The target was a YdhG-like domain-containing protein from Microbacteriaceae: MRAKVTSVDEFLASLDPPQRGQVSALRRLILETAPGLVEHIKWNSPSYVHDGVDRLTMRVRHGAHPVQLILHMDTARAEDRQGRPVMPDDGGLVRWVSDIRGVVTIESSMLTGSGTDLSRVIGRRLRTR

The starting design was a 63-residue minibinder: SRQEIIRALAKIAAISADRLNVIYDALEEAGDKSPEIQKLAKDLQESINALYEFVQDYEFGDL

Here is the predicted structure of the unmutated complex.
């Protein structure tokens, strides 16, 4: 058991089997959707860098909590919690906590099959500034 | 400032996680299965996880 991890492989090894399977599937979907992302650990969790900035971060809570994927849009400015999301047309998958920060609560149905709605949202995030 | 507090919490979480790994390694090497020590280690790990979760929400959504 590790309290601090330094790689996503080590992070996965630290998880109970149900979460490990789900996080592993999400990892695969992210990297298949955008193979150019740089994978690393930030704040003890998997994070994915696009153009030198962390744009996707996993939030994996212990217990019966669902896995979440955090979308980080324009991080060069302060977020506007009253503003409309800067990324349109998310298919209803994203709960926007501000105009530049979105949360996807992962369900098993999102992780199966090629060309999923989640894969489309990730692709759009990475094409949006 | 709030940013200074968040940064301090992140540092405490990281240092504590490092030290807890050392404790886990020492317990394994010694074969120590004390229920009291195991509970204390588990409680500390849960607190560290909570700190990371809080910092993560702040750092990835704030400037």
């Amino acid at each position: 058991m590790r309290a601090k991890v330094t790689s996503v492989d080590e992070f996965l090894a630290s998880l109970d089997p149900p979460q490990r399977g789900q996080v592993s599937a999400l990892r695969r979907l992210i990297l298949e959707t955008a193979p150019g992302l740089v994978e690393h650990i930030k704040w003890n969790s998997p994070s994915y860098v696009h153009d030198g900035v962390d744009r996707l971060t996993m939030r994996v809570r212990h217990g019966a909590h669902p896995v979440q994927l955090i979308l980080h849009m324009d991080t060069a400015r302060a977020e506007d919690r009253q503003g409309r999301p800067v990324m349109p047309d998310d298919g209803g998958l994203v709960r926007w906590v501000s105009d530049i920060r979105g949360v996807v609560t992962i369900e098993s149905s999102m992780l199966t099959g090629s060309g999923t709605d989640l894969s489309r949202v990730i692709g759009r995030r990475l094409r949006t500034r | 400032s709030r940013q200074e507090i968040i940064r301090a919490l992140a540092k405490i979480a990281a240092i504590s996680a490092d030290r807890l790994n050392v404790i886990y390694d020492a317990l394994e090497e010694a074969g120590d299965k004390s229920p009291e020590i195991q509970k204390l280690a588990k409680d500390l790990q849960e607190s560290i996880n909570a700190l990371y979760e809080f910092v993560q929400d702040y750092e990835f959504g704030d400037l």

The site combined strands and loops and was rich in basic side chains. Binder helix 1 lay mainly against the target's N-terminal residues, M1 to K4, while helix 2 reached target N44, T57, R59 and H72. Both helices touched target W43. All structures and verdicts on binding came from computer prediction, and none from measurement. Each mutant was compared with the parent sequence, meaning the best design up to that point.

L63A shortened the binder's C-terminal loop residue, which had no consistent contact with the target. The mutant scored below the parent sequence and could not be placed reliably on the target. The contacts did not explain this result.

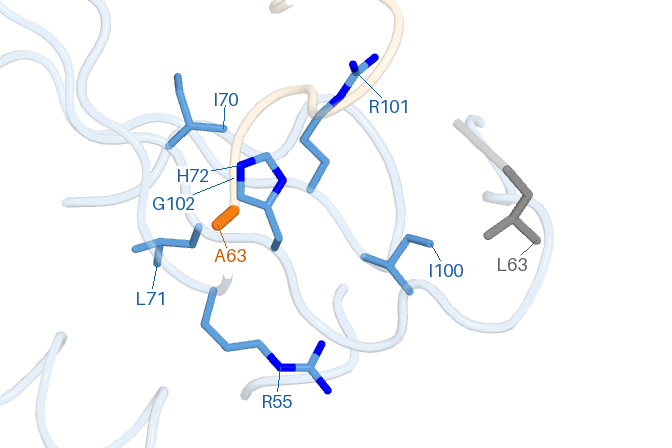
L63A near target I70, H72 and R101, with the old side chain gray, the new one orange and target residues blue. Here and below, any dashes link polar atoms that lie close in one sampled model; some don't hold up in repeat predictions, and the text doesn't count them.

F60V replaced a helix 2 phenylalanine that rested against target T57 and H72. Predicted binding was essentially unchanged, and F60 was kept. Valine lay against target R59, I70 and V103 instead, and its backbone hydrogen-bonded to target R95. These contacts may have made up for the missing ring.

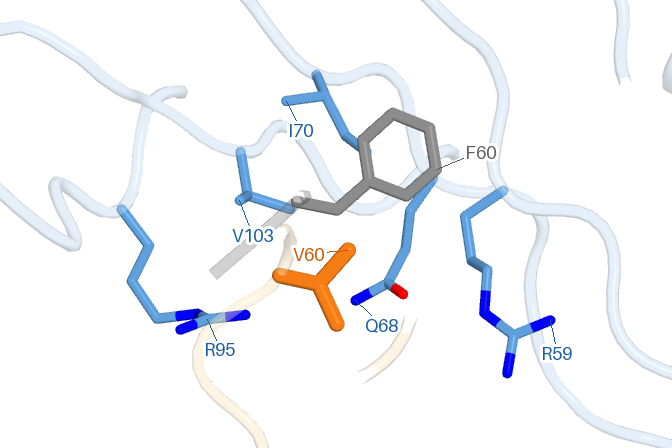
F60V with target R59, I70, R95 and V103.

G61R put arginine in place of a loop glycine that only grazed target R101. The mutation was computed to be neutral and was not retained. Arginine merely brushed target T75, so the long side chain apparently found little to do.

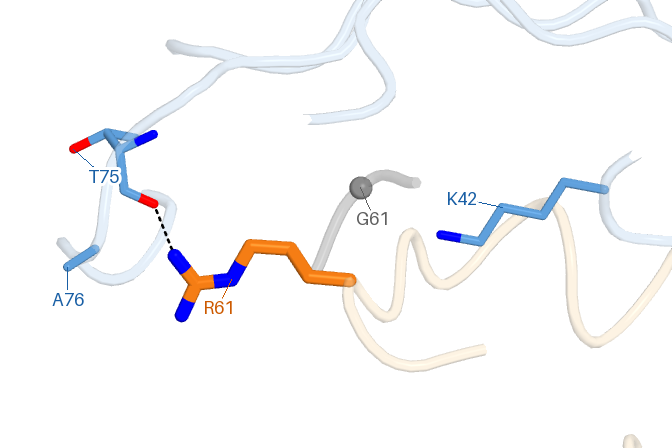
G61R beside target K42, T75 and A76.

In helix 2, Y52H exchanged a tyrosine that packed against target W43 and N44. It was predicted to impair binding. No dependable model of the complex emerged, but the smaller, more polar histidine plausibly covered the tryptophan less well.

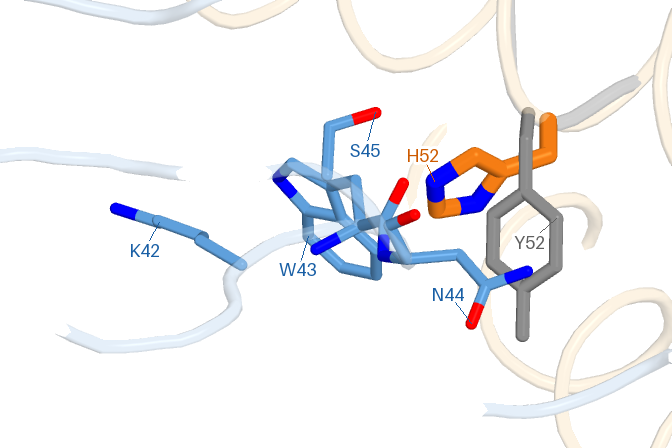
Y52H with target W43 and N44.

F60D placed an acid where phenylalanine met target T57 and H72. This was computed to be unfavorable, and the binding arrangement was uncertain. Since valine had been tolerated, the cost of stripping water from a carboxylate seemed a likelier cause than loss of the ring.

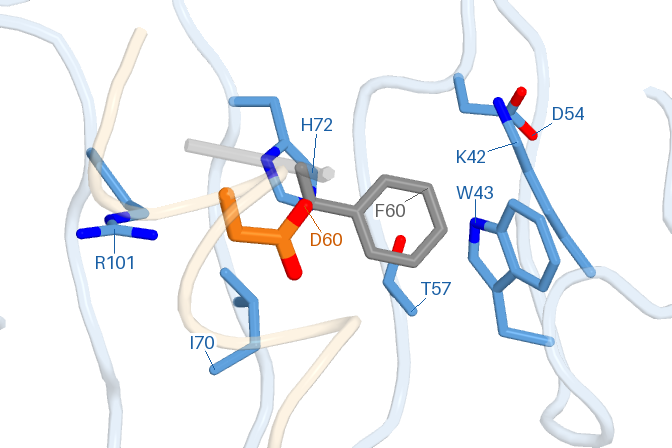
F60D near target T57, I70 and H72.

E59L removed the charge from a helix 2 residue that leaned on target W43. The mutation was predicted to destabilize the complex, and it yielded no trustworthy placement. Leucine can pack against tryptophan too, so the glutamate's polar end probably contributed something beyond that contact.

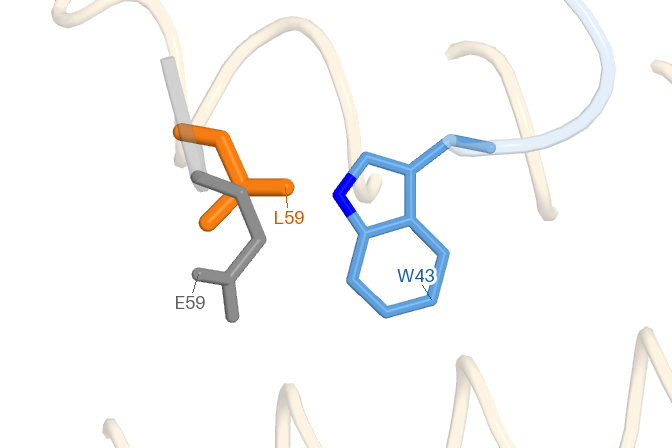
E59L beside target W43.

A14D introduced an acid into helix 1, where alanine had scarcely reached target K4. The mutant scored far above the parent sequence and took its place. Aspartate formed a salt bridge with that lysine, which likely anchored the helix. Elsewhere, binder R7 gained a salt bridge with target D74 and binder Q3 met target E79, although binder A10 left target W43 and binder N49 left target H62.

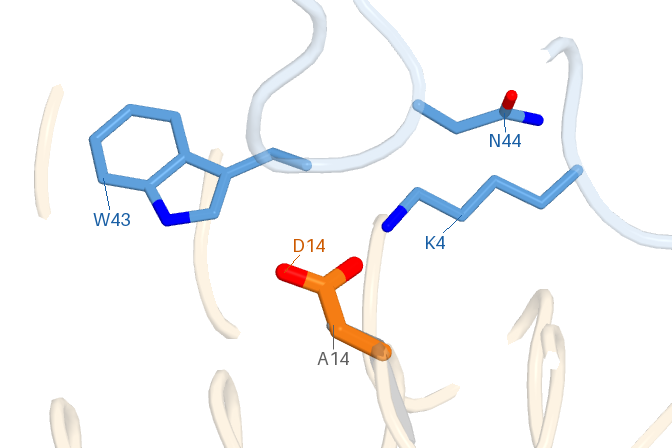
A14D with target K4, W43 and N44.

With D14 in place, Q45K changed a helix 2 glutamine that sat against target A3. It was computed to be unfavorable. Lysine kept that contact, but the salt bridge from binder E53 to target R59 was among those lost elsewhere. Extra positive charge may have been poorly suited to the target's basic N-terminus.

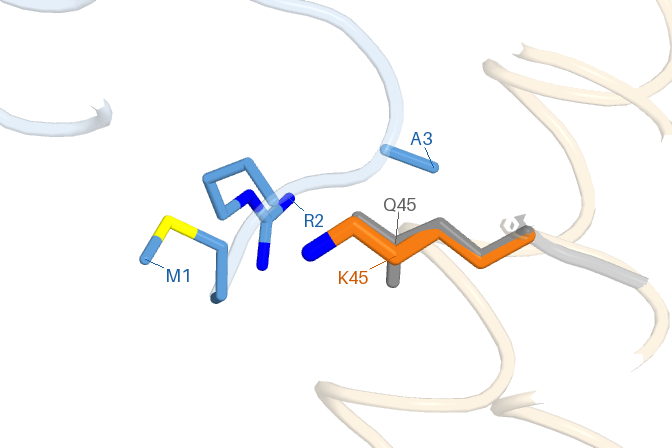
Q45K beside target M1, R2 and A3.

F60Y added a hydroxyl to a residue that now touched target R59, Q68, L69, I70 and V103, with a backbone hydrogen bond to target R95. The mutant scored below the parent sequence. Tyrosine lay against target W43, T57 and I70, the backbone bond disappeared, and binder R7 lost its salt bridge. Perhaps the longer side chain did not fit where phenylalanine had settled.

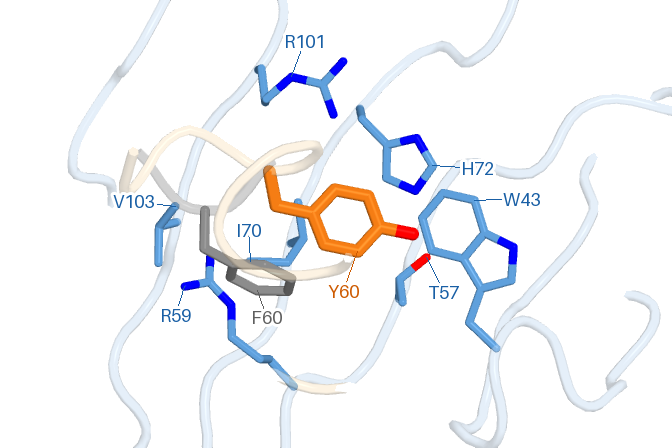
F60Y among target W43, T57, R59, I70 and V103.

Q56M replaced a helix 2 glutamine that contacted target W43 and R59 and hydrogen-bonded to target S45. It was predicted to improve binding and joined D14 in the parent sequence. Methionine gave up the hydrogen bond but kept both packing partners, and binder A10 returned to target W43. A flexible, nonpolar chain probably suited the indole ring and the arginine's hydrocarbon stem better than an amide did.

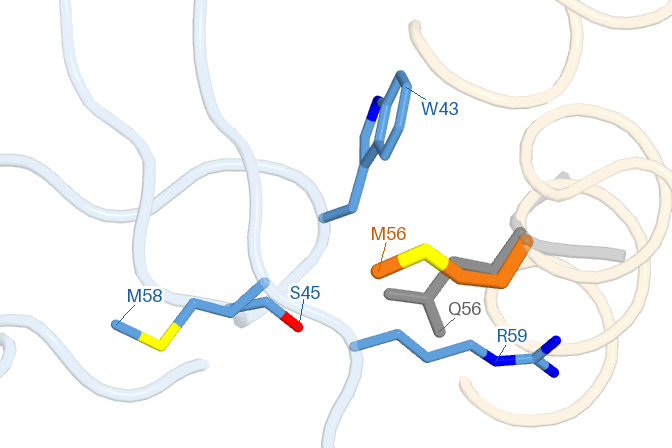
Q56M with target W43, S45 and R59.

M56G then removed the side chain lying against target W43 and R59. The mutation was predicted to destabilize the complex. Glycine made a backbone hydrogen bond to target R59, which apparently could not compensate for the lost packing.

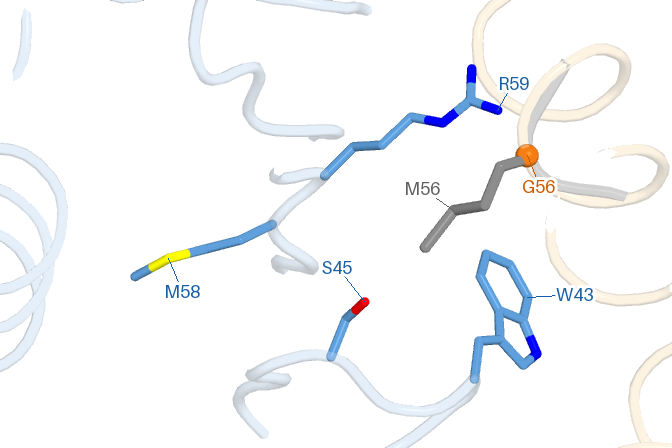
M56G near target W43, S45 and R59.

E59S shortened a glutamate that, in this parent sequence, touched target W43 and held target R101 through both a salt bridge and a backbone hydrogen bond. The change was computed to be unfavorable. Serine still reached the tryptophan but lost both links to the arginine, suggesting that the glutamate's length and charge mattered.

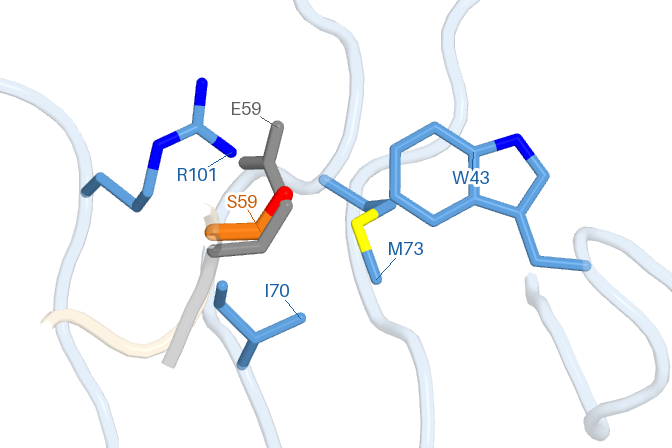
E59S with target W43 and R101.

M56D put a carboxylate where methionine packed against target W43 and R59. This mutant scored far below the parent sequence. Aspartate touched the arginine without forming a salt bridge and lost the tryptophan altogether. Like glycine it gave up nonpolar surface, and it probably added a cost for partly burying a charge.

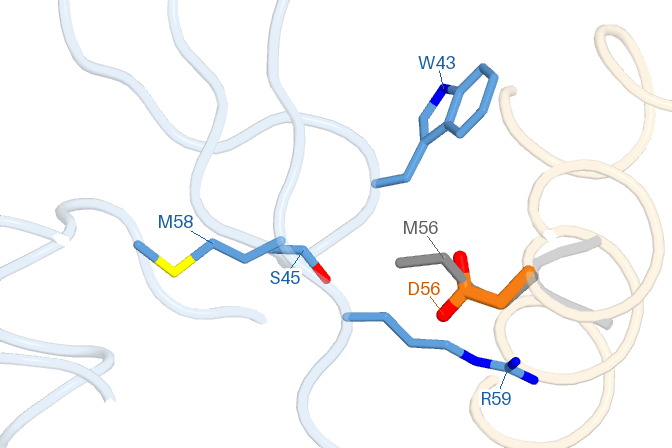
M56D beside target W43, M58 and R59.

In helix 1, A17W enlarged an alanine nestled against target A3 and K4. It was predicted to impair binding severely. Tryptophan kept both neighbors and added target N44, but the salt bridge between binder D14 and target K4 was lost. The bulky ring likely crowded out an interaction worth more than its own added contact.

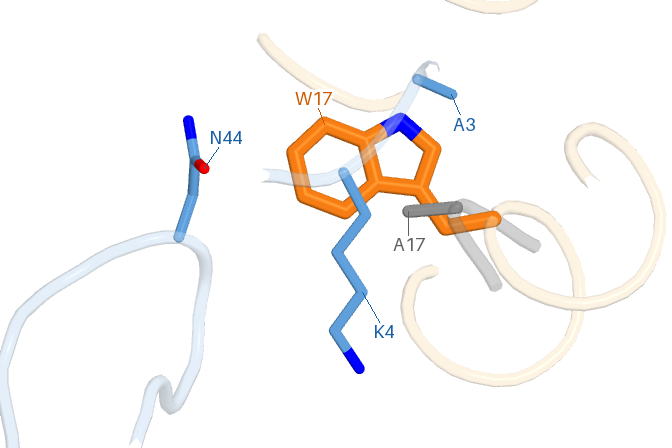
A17W with target A3, K4 and N44.

D14Y replaced the aspartate that paired with target K4 and also touched target W43, hydrogen-bonding to its backbone. The mutation was computed to be strongly unfavorable, and the binder's position could not be modelled with confidence. Tyrosine, like the original alanine, offered no charge to the lysine, and it may also have been too large for this spot.

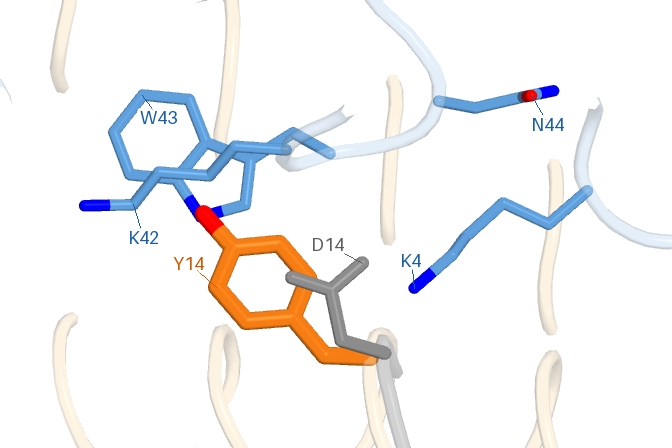
D14Y near target K4, W43 and N44.

Y58G removed the ring from a helix 2 residue whose backbone hydrogen-bonded to target R101. It was predicted to destabilize the complex greatly. Glycine kept only a marginal contact with that arginine, and helix 1 lost links to target E79 and the backbone of target D74. Because glycine favors helices poorly, it may have loosened the segment that presented the hydrogen bond.

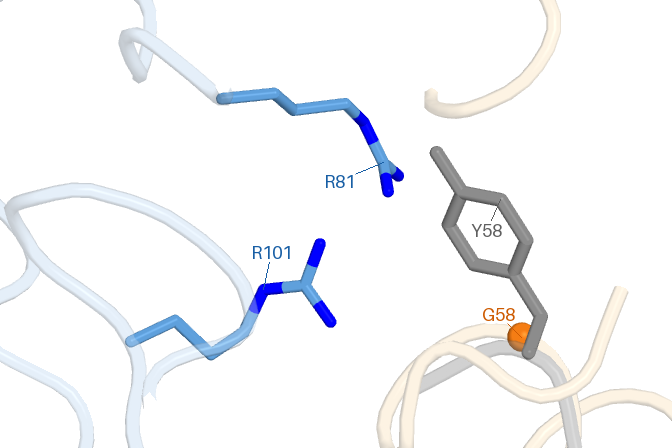
Y58G with target R81 and R101.

F60T put threonine where phenylalanine contacted target R59, Q68, L69, I70 and V103 and bonded through its backbone to target R95. The mutant scored above the parent sequence, so T60 was carried forward with D14 and M56. Threonine kept the contacts with target I70, V103 and R95 and added a hydrogen bond to target R59. Nearby, binder Y58 gained a hydrogen bond to target E79 and packing against target R101. Similarly shaped valine had been neutral, which pointed to the hydroxyl as the advantage, although that comparison used an earlier parent sequence.

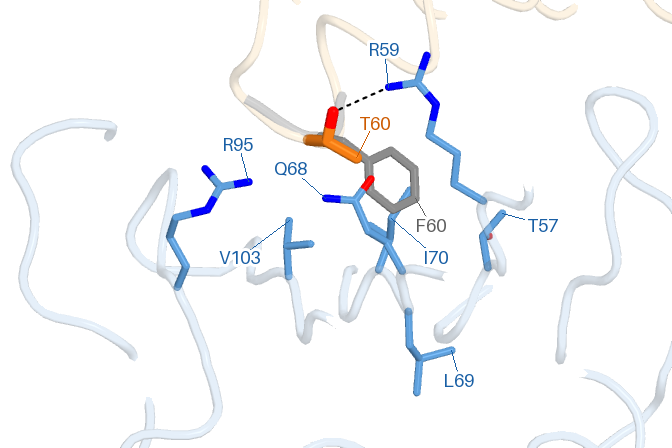
F60T among target R59, I70, R95 and V103.

E59P replaced a glutamate that now hydrogen-bonded to target H72 in addition to engaging target W43 and R101. It was predicted to impair binding sharply. Proline touched target T75 instead, the binder shifted on the target, and binder D14 lost its hydrogen bond to target W43. Proline lacks both the charge and a backbone NH, so it probably distorted the helix end as well as removing the salt bridge.

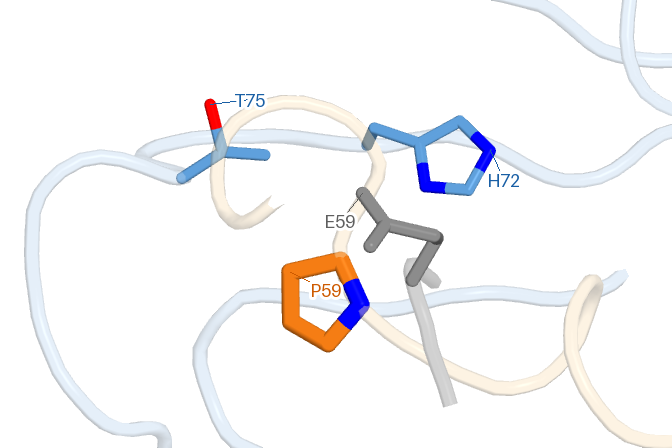
E59P beside target H72 and T75.

The best design carried A14D, Q56M and F60T, and it scored far above the starting design, with a confidently predicted interface: SRQEIIRALAKIADISADRLNVIYDALEEAGDKSPEIQKLAKDLQESINALYEFVMDYETGDL

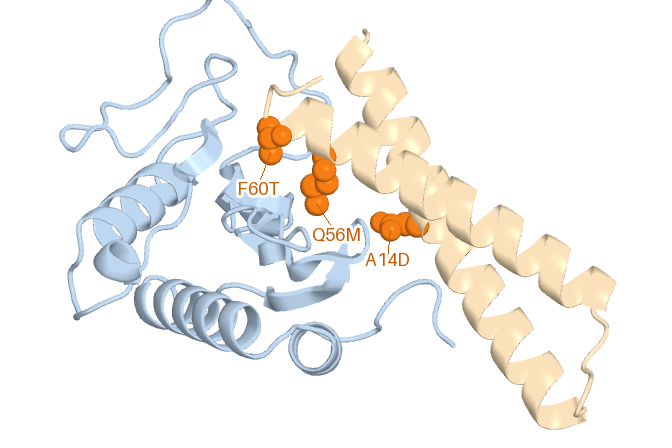
The whole final complex, with the target pale blue, the binder pale orange and the side chains that differ from the start as orange spheres.

Overall, the predictions favored a binder that set acids against the target's basic residues and packed closely around target W43. On helix 1, this meant aspartate at position 14, the source of the largest gain, joining binder D18 at target K4. It also meant a small residue at 17, while binder N21 hydrogen-bonded to the target's N-terminal backbone and binder R7 paired with target D74.

On helix 2, the predictions favored tyrosine at 52 and nonpolar methionine at 56 against target W43, with tyrosine at 58 and glutamate at 59 engaging target R101. Position 60 did best with threonine, which could pack against target I70 and V103 while hydrogen-bonding to target R59, the salt-bridge partner of binder E53 and D57. Despite the basic site, acids were disfavored at the packing positions 56 and 60. The predictions also argued against bulky rings at 14 and 17, tyrosine at 60, lysine at 45, trimming binder L63, and glycine or proline within the contact stretch of helix 2.